The surface this antibody Fv covers is a mostly helical patch of a plant-specific YABBY family transcription factor from Mesangiospermae. It offers leucines, alanines and a tyrosine, alongside positively charged lysines.

Target sequence: MIYCHNYNHVIPCLHCHPHSYIRMVQHLIERCLLLYMNRQQCVKALAKYASIRPCITITVWRELEKENKDFFEAYFQALSLQAFYGHI

Starting design: VH: QVQLVQSGAEVKKPGASVKVSCKASGYTFTDHAIEWVRQAPRQGLEWMGEIMLILDLTRLNQKFKDRVTMTRDTSTSTVYMELSSLRSEDTAVYYCARPLFFGDPEYWGQGTLVTVSS VL: DIVMTQTPLSLSVTPGQPASISCRSSQSLDGPENFADLYWYLHKPGQPPQLLIYEISNRESGVPDRFSGSGSGTDFTLKISRVEAEDVGVYYCMQDSTTSNTFGGGTKVEIK

The two are predicted to dock like this:
Amino acid sequence: MIYCHNYNHVIPCLHCHPHSYIRMVQHLIERCLLLYMNRQQCVKALAKYASIRPCITITVWRELEKENKDFFEAYFQALSLQAFYGHI
Amino acid sequence: QVQLVQSGAEVKKPGASVKVSCKASGYTFTDHAIEWVRQAPRQGLEWMGEIMLILDLTRLNQKFKDRVTMTRDTSTSTVYMELSSLRSEDTAVYYCARPLFFGDPEYWGQGTLVTVSS
Amino acid sequence: DIVMTQTPLSLSVTPGQPASISCRSSQSLDGPENFADLYWYLHKPGQPPQLLIYEISNRESGVPDRFSGSGSGTDFTLKISRVEAEDVGVYYCMQDSTTSNTFGGGTKVEIK
């Protein structure tokens, strides 16, 4: 949680709840994927809106890629098609 | 077509609160952010904050942090900006906008005049 | 917050002539951890603001190619190659960073 020590602590932060923090980062990445974000867009969004360090987001993203190779291959193929038809 | 329709003009006393609505249509509401920008008479534009709907997270201008609240009602595709402890310098036109997002252009609401006078 | 300083405060231009507007940030927008970007807006009386340029140099959909943006670090420029009557209004730069967004003070562009 961004504000874990000064507010109601239902949202994790890295210092107090490291495992819950990583699960939150994964959840936020999954929400970004619903918007067809690539890794750099996701890194920017999580840094901007959740104050998550880029290194953490990149690490979790890479682990998600390793665990879900077929999904990410199809995902990036779909991103390429969306960019192509967006020019038409 | 994308449209952002804001609530009507308001007149308030110092110390009161105002809540301005911004109803979105023509796109999937949760796919975008909504930001708020104001302009006081004879002044420049001032960013107040934004809500990123898919993440359910907000960014706020620190100048307003203790006085502004941004909320949403997904069932009506509406975002709200509430400014409390109003002062005369809060007299302004308040705009909501959907910021540019990968291939999707930026759209603005029509503006809402809020007048704070004693 | 990052302070954005625009010059000039106003600009009076003969139609068909070029115009140039400067925007300077109080700290560099070049930083891997800041994710800062630079935008240009035109605000005409009686209308909402209109985005012209995003990410320093990219034109928004429908914006004429006579508008161009450039710059890096702390120094940014909007150029209008040939000013037309419809270009009248107040121009703002805006930075978009992880901390907050801030607008410049504005540059009023008028026709002589």

Nothing here is measured in a lab: the structures and the effect of each swap are computer predictions. Binder residues are marked HC (heavy chain) or LC (light chain), and unmarked residues belong to the target. Numbering runs sequentially along each chain rather than by an antibody scheme. Each design is compared with the parent, meaning the best design so far.

Q: What does HC p.Leu55Phe do in CDR-H2?

A: Computed binding goes up. The leucine touches Leu28 and Tyr49, while the phenylalanine keeps both and also reaches Arg31, Cys32, Ala45 and Leu46. The ring probably fills a largely nonpolar hollow more completely. This design becomes the parent.

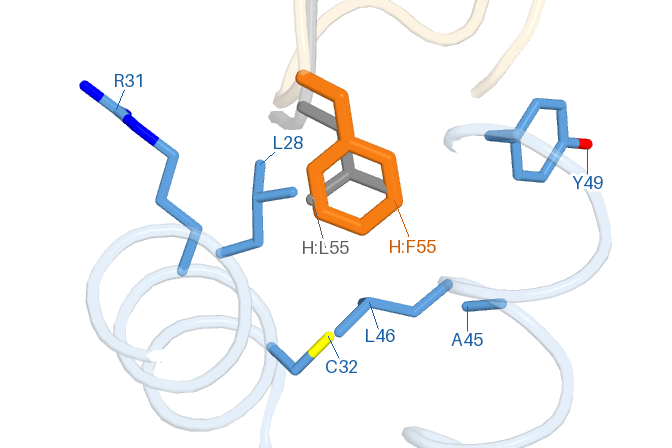
HC p.Leu55Phe, with the old side chain gray, the new one orange, and target residues including Leu28, Cys32, Leu46 and Tyr49 blue. These views use one predicted model apiece and draw its polar contacts as dashes; a bond that most other predictions lack is treated as absent in the text.

Q: What about a larger ring there, HC p.Phe55Trp?

A: Computed binding goes down sharply. The complex cannot be modelled reliably, so the new contacts are unknown. A hollow that suits phenylalanine may be too tight for tryptophan.

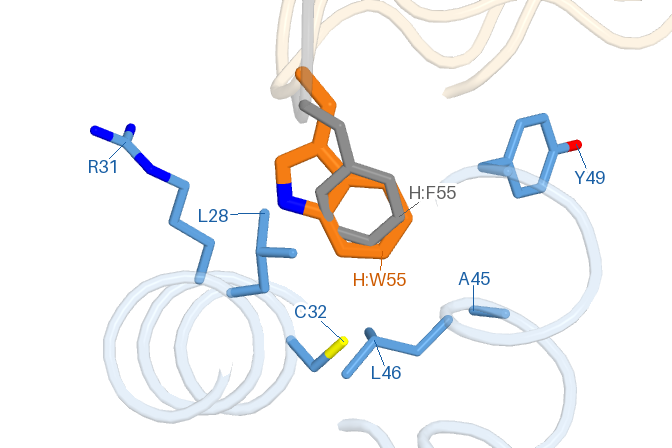
HC p.Phe55Trp among Leu28, Arg31, Leu46 and Tyr49.

Q: How does HC p.Glu50Ile, also in CDR-H2, fare?

A: It sends computed binding far down. The glutamate lies against Tyr49 and hydrogen-bonds to it. No trustworthy structure emerges for the variant, but an isoleucine side chain cannot make that bond, a plausible cost.

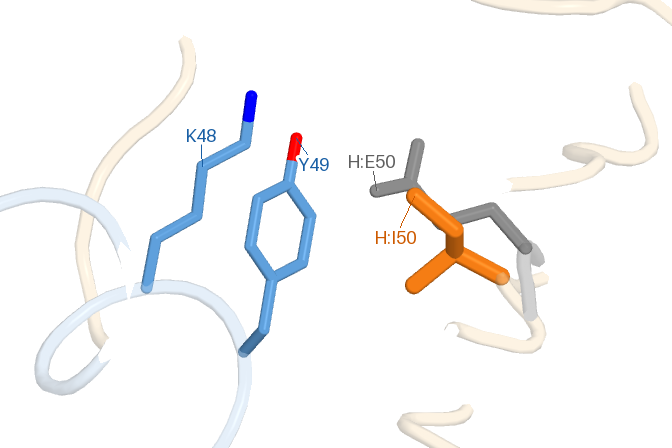
HC p.Glu50Ile beside Lys48 and Tyr49.

Q: What follows from pairing two CDR-H2 swaps, HC p.Phe55Tyr/p.Asp56Leu?

A: Computed binding drops steeply, and the binder's placement becomes uncertain. Tyrosine would bring a hydroxyl into the phenylalanine's nonpolar surroundings. The aspartate has no consistent target contact, though it might support the loop. Either swap could be responsible.

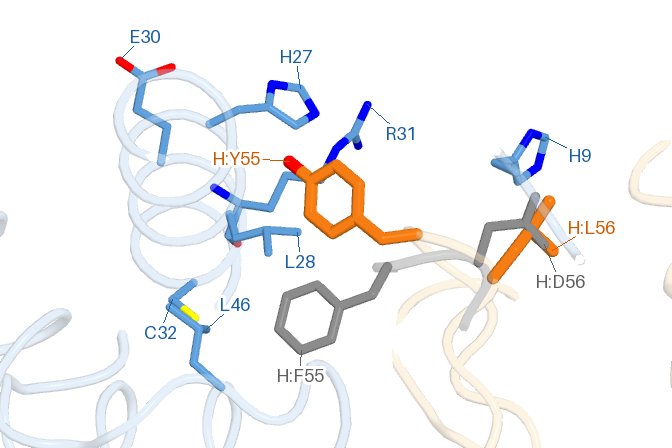
HC p.Phe55Tyr/p.Asp56Leu laid onto the parent's pose, near Leu28, Arg31, Cys32 and Leu46.

Q: And further along the loop, HC p.Leu57Phe?

A: Computed binding goes down a long way. The leucine rests against Ala50, and the variant gives no dependable pose. Perhaps there is too little room for a rigid ring.

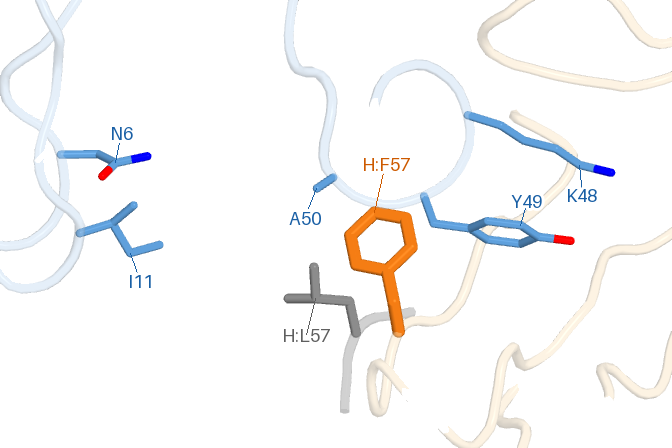
HC p.Leu57Phe near Lys48, Tyr49 and Ala50.

Q: What happens with HC p.Met52Trp in the same loop?

A: The result is a large fall in computed binding. The flexible methionine lies against Tyr49. Tryptophan may crowd that spot, although the modelled complex is too uncertain to show it.

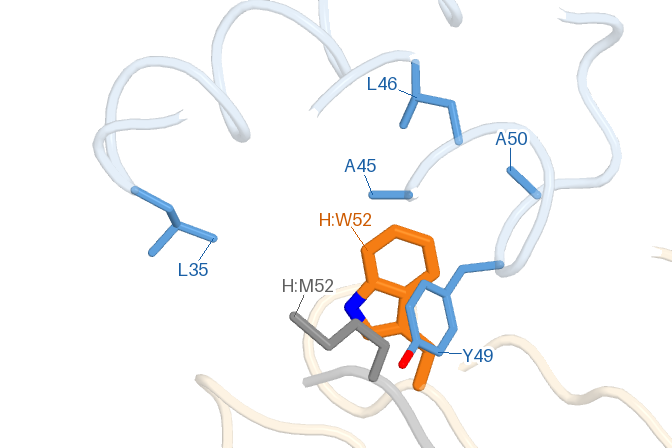
HC p.Met52Trp with Leu35, Ala45 and Tyr49.

Q: Suppose CDR-H2 and CDR-H3 change together, in HC p.Leu57Trp/p.Phe102Tyr?

A: Computed binding goes far down, leaving no reliable pose. In the parent, HC Leu57 meets Ala50, and HC Phe102 meets Met37 and Gln41. The earlier result at HC 57 makes tryptophan's bulk a suspect, but this design cannot separate the swaps.

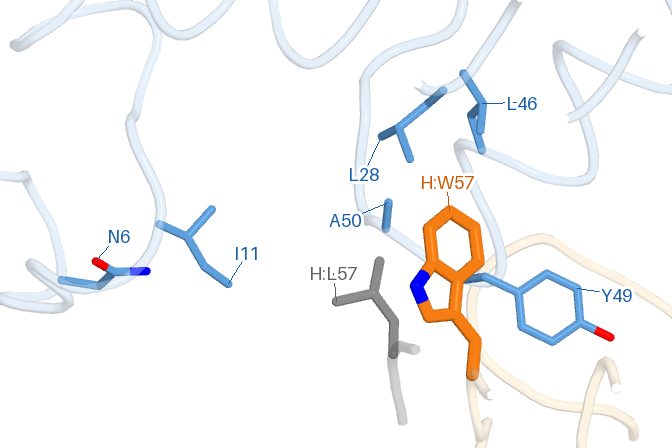
HC p.Leu57Trp near Leu28, Tyr49 and Ala50.

Q: What comes of moving a methyl branch in CDR-H2, with HC p.Ile54Leu?

A: Computed binding goes down. Both isomers touch Arg31 and Leu35, and the leucine adds a backbone hydrogen bond to Arg31. Among the shifts elsewhere, LC Glu55 gains a salt bridge with Lys44, while HC Glu50 loses its hydrogen bond to Tyr49. That loss may outweigh the gains.

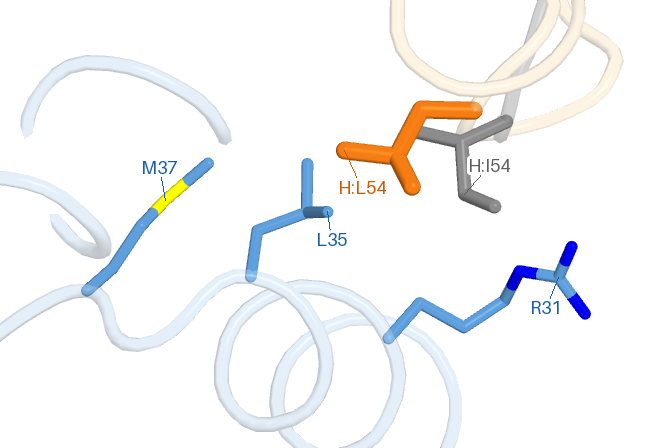
HC p.Ile54Leu beside Arg31, Leu35 and Met37.

Q: Over in CDR-L1, what does LC p.Phe35Gln do?

A: Computed binding stays about level. The phenylalanine touches Val43, Lys44, Ala47 and Pro54, whereas the glutamine finds no lasting partner. A new salt bridge from LC Glu55 to Lys44 and a contact between HC Ala33 and Tyr49 may compensate. The parent keeps its phenylalanine.

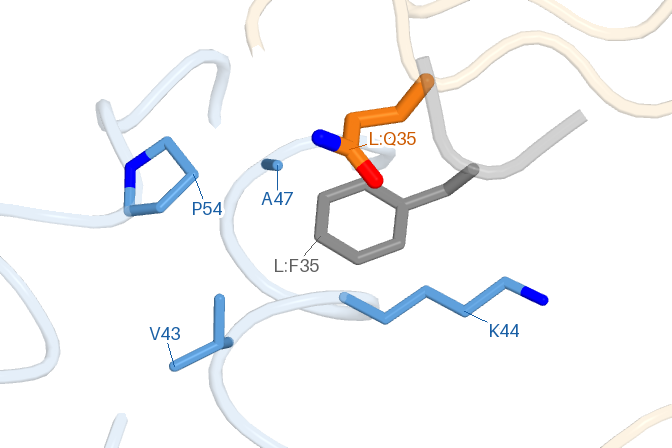
LC p.Phe35Gln with Val43, Lys44, Ala47 and Pro54.

Q: How about a swap on each chain, HC p.Thr58Ala/LC p.Thr98Val?

A: Together they bring computed binding up. In CDR-H2, the alanine just grazes Tyr49, where the threonine has no regular contact. In CDR-L3, the valine meets Ala47 and Lys48 as threonine does, with a methyl replacing the hydroxyl. HC Ile54 also gains Leu34 and HC Leu57 gains Tyr49, while LC Glu33 loses Pro54. Better nonpolar packing is a reasonable guess, though neither swap can be credited alone. Both pass into the new parent.

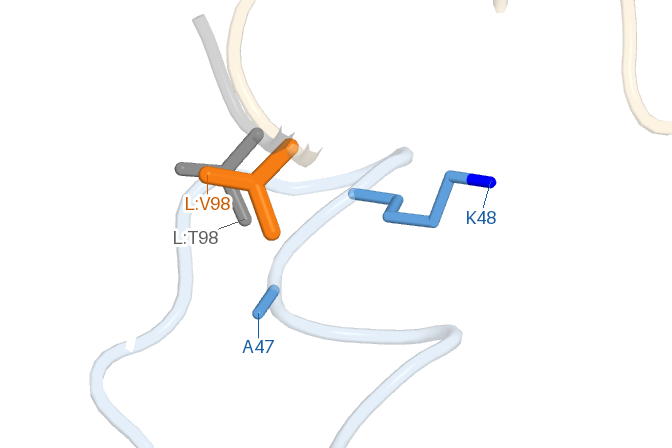
LC p.Thr98Val against Ala47 and Lys48.

Q: What is the effect of HC p.Arg59Thr in CDR-H2?

A: Computed binding hardly moves. The arginine touches Lys48 and Tyr49, holding its positive charge near the lysine's. Threonine removes that repulsion and hydrogen-bonds to the Lys48 backbone, but gives up Tyr49. These effects may cancel, and the swap is not kept.

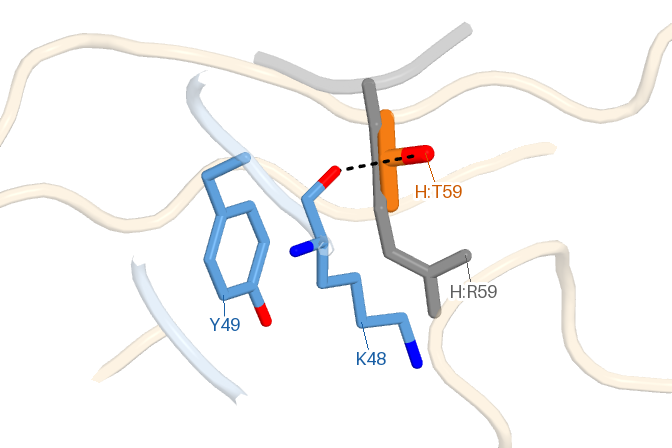
HC p.Arg59Thr beside Lys48 and Tyr49.

Q: What if CDR-H3 trades a ring for a charge, HC p.Phe102Lys?

A: Computed binding goes up. The phenylalanine lies against Met37 and Gln41, while the lysine instead rests on Tyr36 and hydrogen-bonds to its backbone. This target loop seems to suit a flexible hydrogen-bond donor. The design becomes the parent.

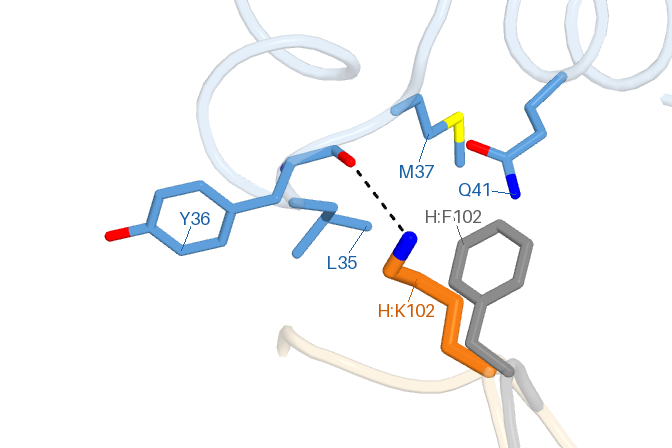
HC p.Phe102Lys with Tyr36, Met37 and Gln41.

Q: Back in CDR-H2, how does HC p.Phe55Asn fare?

A: Computed binding falls heavily, and no credible pose remains. A small polar amide presumably cannot replace the ring's broad contact with Leu28, Leu46, Tyr49 and their neighbors.

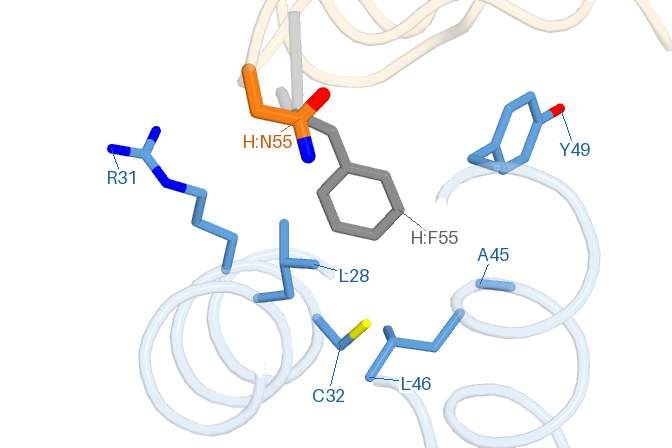
HC p.Phe55Asn laid onto the parent's pose, among Leu28, Leu46 and Tyr49.

Q: And the nonpolar pair HC p.Phe55Met/LC p.Val98Ile?

A: This takes computed binding down. The methionine keeps Leu28 and Leu46 but loses Arg31, Cys32, Ala45 and Tyr49, and HC Ile54 leaves Leu34. LC Ile98 keeps the valine's partners. An underfilled hollow is the likelier cause, though neither swap is tested alone.

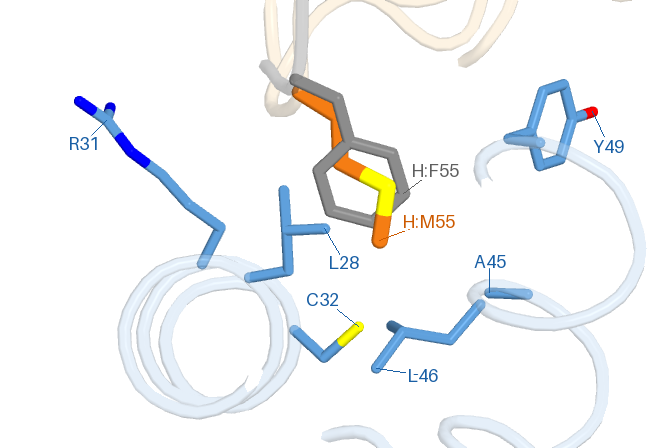
HC p.Phe55Met among Leu28, Cys32, Leu46 and Tyr49.

Q: What does a longer acid in CDR-L1, LC p.Asp37Glu, do?

A: Computed binding is essentially unchanged. Either acid forms a salt bridge with Lys44, whose flexibility probably absorbs the extra length. The aspartate stays.

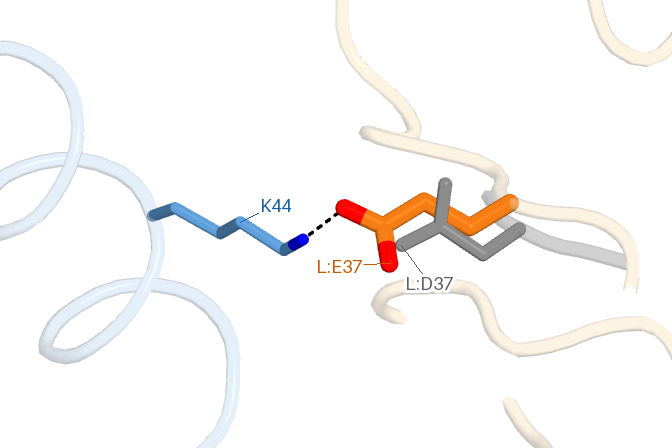
LC p.Asp37Glu facing Lys44.

Q: What happens with HC p.Asp31Ile/p.Arg59Tyr, in CDR-H1 and CDR-H2?

A: Computed binding goes down by a wide margin. Yet HC Ile31 still touches Leu35, and HC Tyr59 still touches Lys48 and Tyr49, without the charge repulsion. LC Phe35 trades Ala47 and Pro54 for Gln40, and backbone hydrogen bonds to Lys44 appear. The contacts do not explain so large a drop.

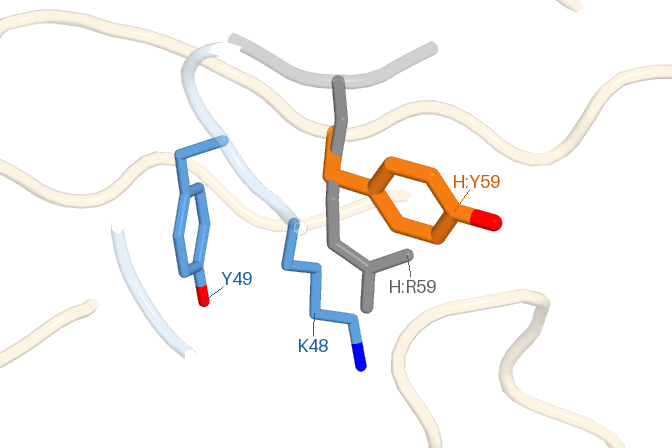
HC p.Arg59Tyr beside Lys48 and Tyr49.

The best design overall carries HC p.Leu55Phe/p.Thr58Ala/p.Phe102Lys and LC p.Thr98Val. Its computed binding is far above the starting design's, and its interface is predicted with moderate confidence.

Final design: VH: QVQLVQSGAEVKKPGASVKVSCKASGYTFTDHAIEWVRQAPRQGLEWMGEIMLIFDLARLNQKFKDRVTMTRDTSTSTVYMELSSLRSEDTAVYYCARPLFKGDPEYWGQGTLVTVSS VL: DIVMTQTPLSLSVTPGQPASISCRSSQSLDGPENFADLYWYLHKPGQPPQLLIYEISNRESGVPDRFSGSGSGTDFTLKISRVEAEDVGVYYCMQDSVTSNTFGGGTKVEIK

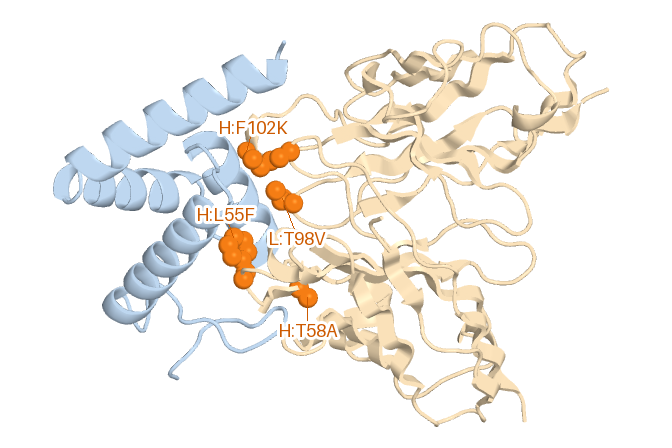
The whole final complex, with the target pale blue, the binder pale orange and side chains that differ from the start as orange spheres.

The predictions favor an interface built around CDR-H2. Phenylalanine is the best side chain tried at HC 55, between Leu28, Leu46 and Tyr49. Around it, the preferred design keeps isoleucine at HC 54, nonaromatic hydrophobic residues at HC 52 and HC 57, and a glutamate at HC 50 to hydrogen-bond with Tyr49. In CDR-H3, HC Phe101 covers Leu35 and Met37, and lysine is favored at HC 102, by the Tyr36 backbone. HC Ala58 and LC Val98 are favored as a pair, while acids at LC 37 and LC 96 meet Lys44 and Lys48.

There is some latitude for glutamine at LC 35, glutamate at LC 37 and threonine at HC 59. The predictions argue against bulky rings at HC 52 or HC 57, tryptophan or a small polar residue at HC 55, leucine at HC 54, isoleucine at HC 50, and HC Ile31 combined with HC Tyr59.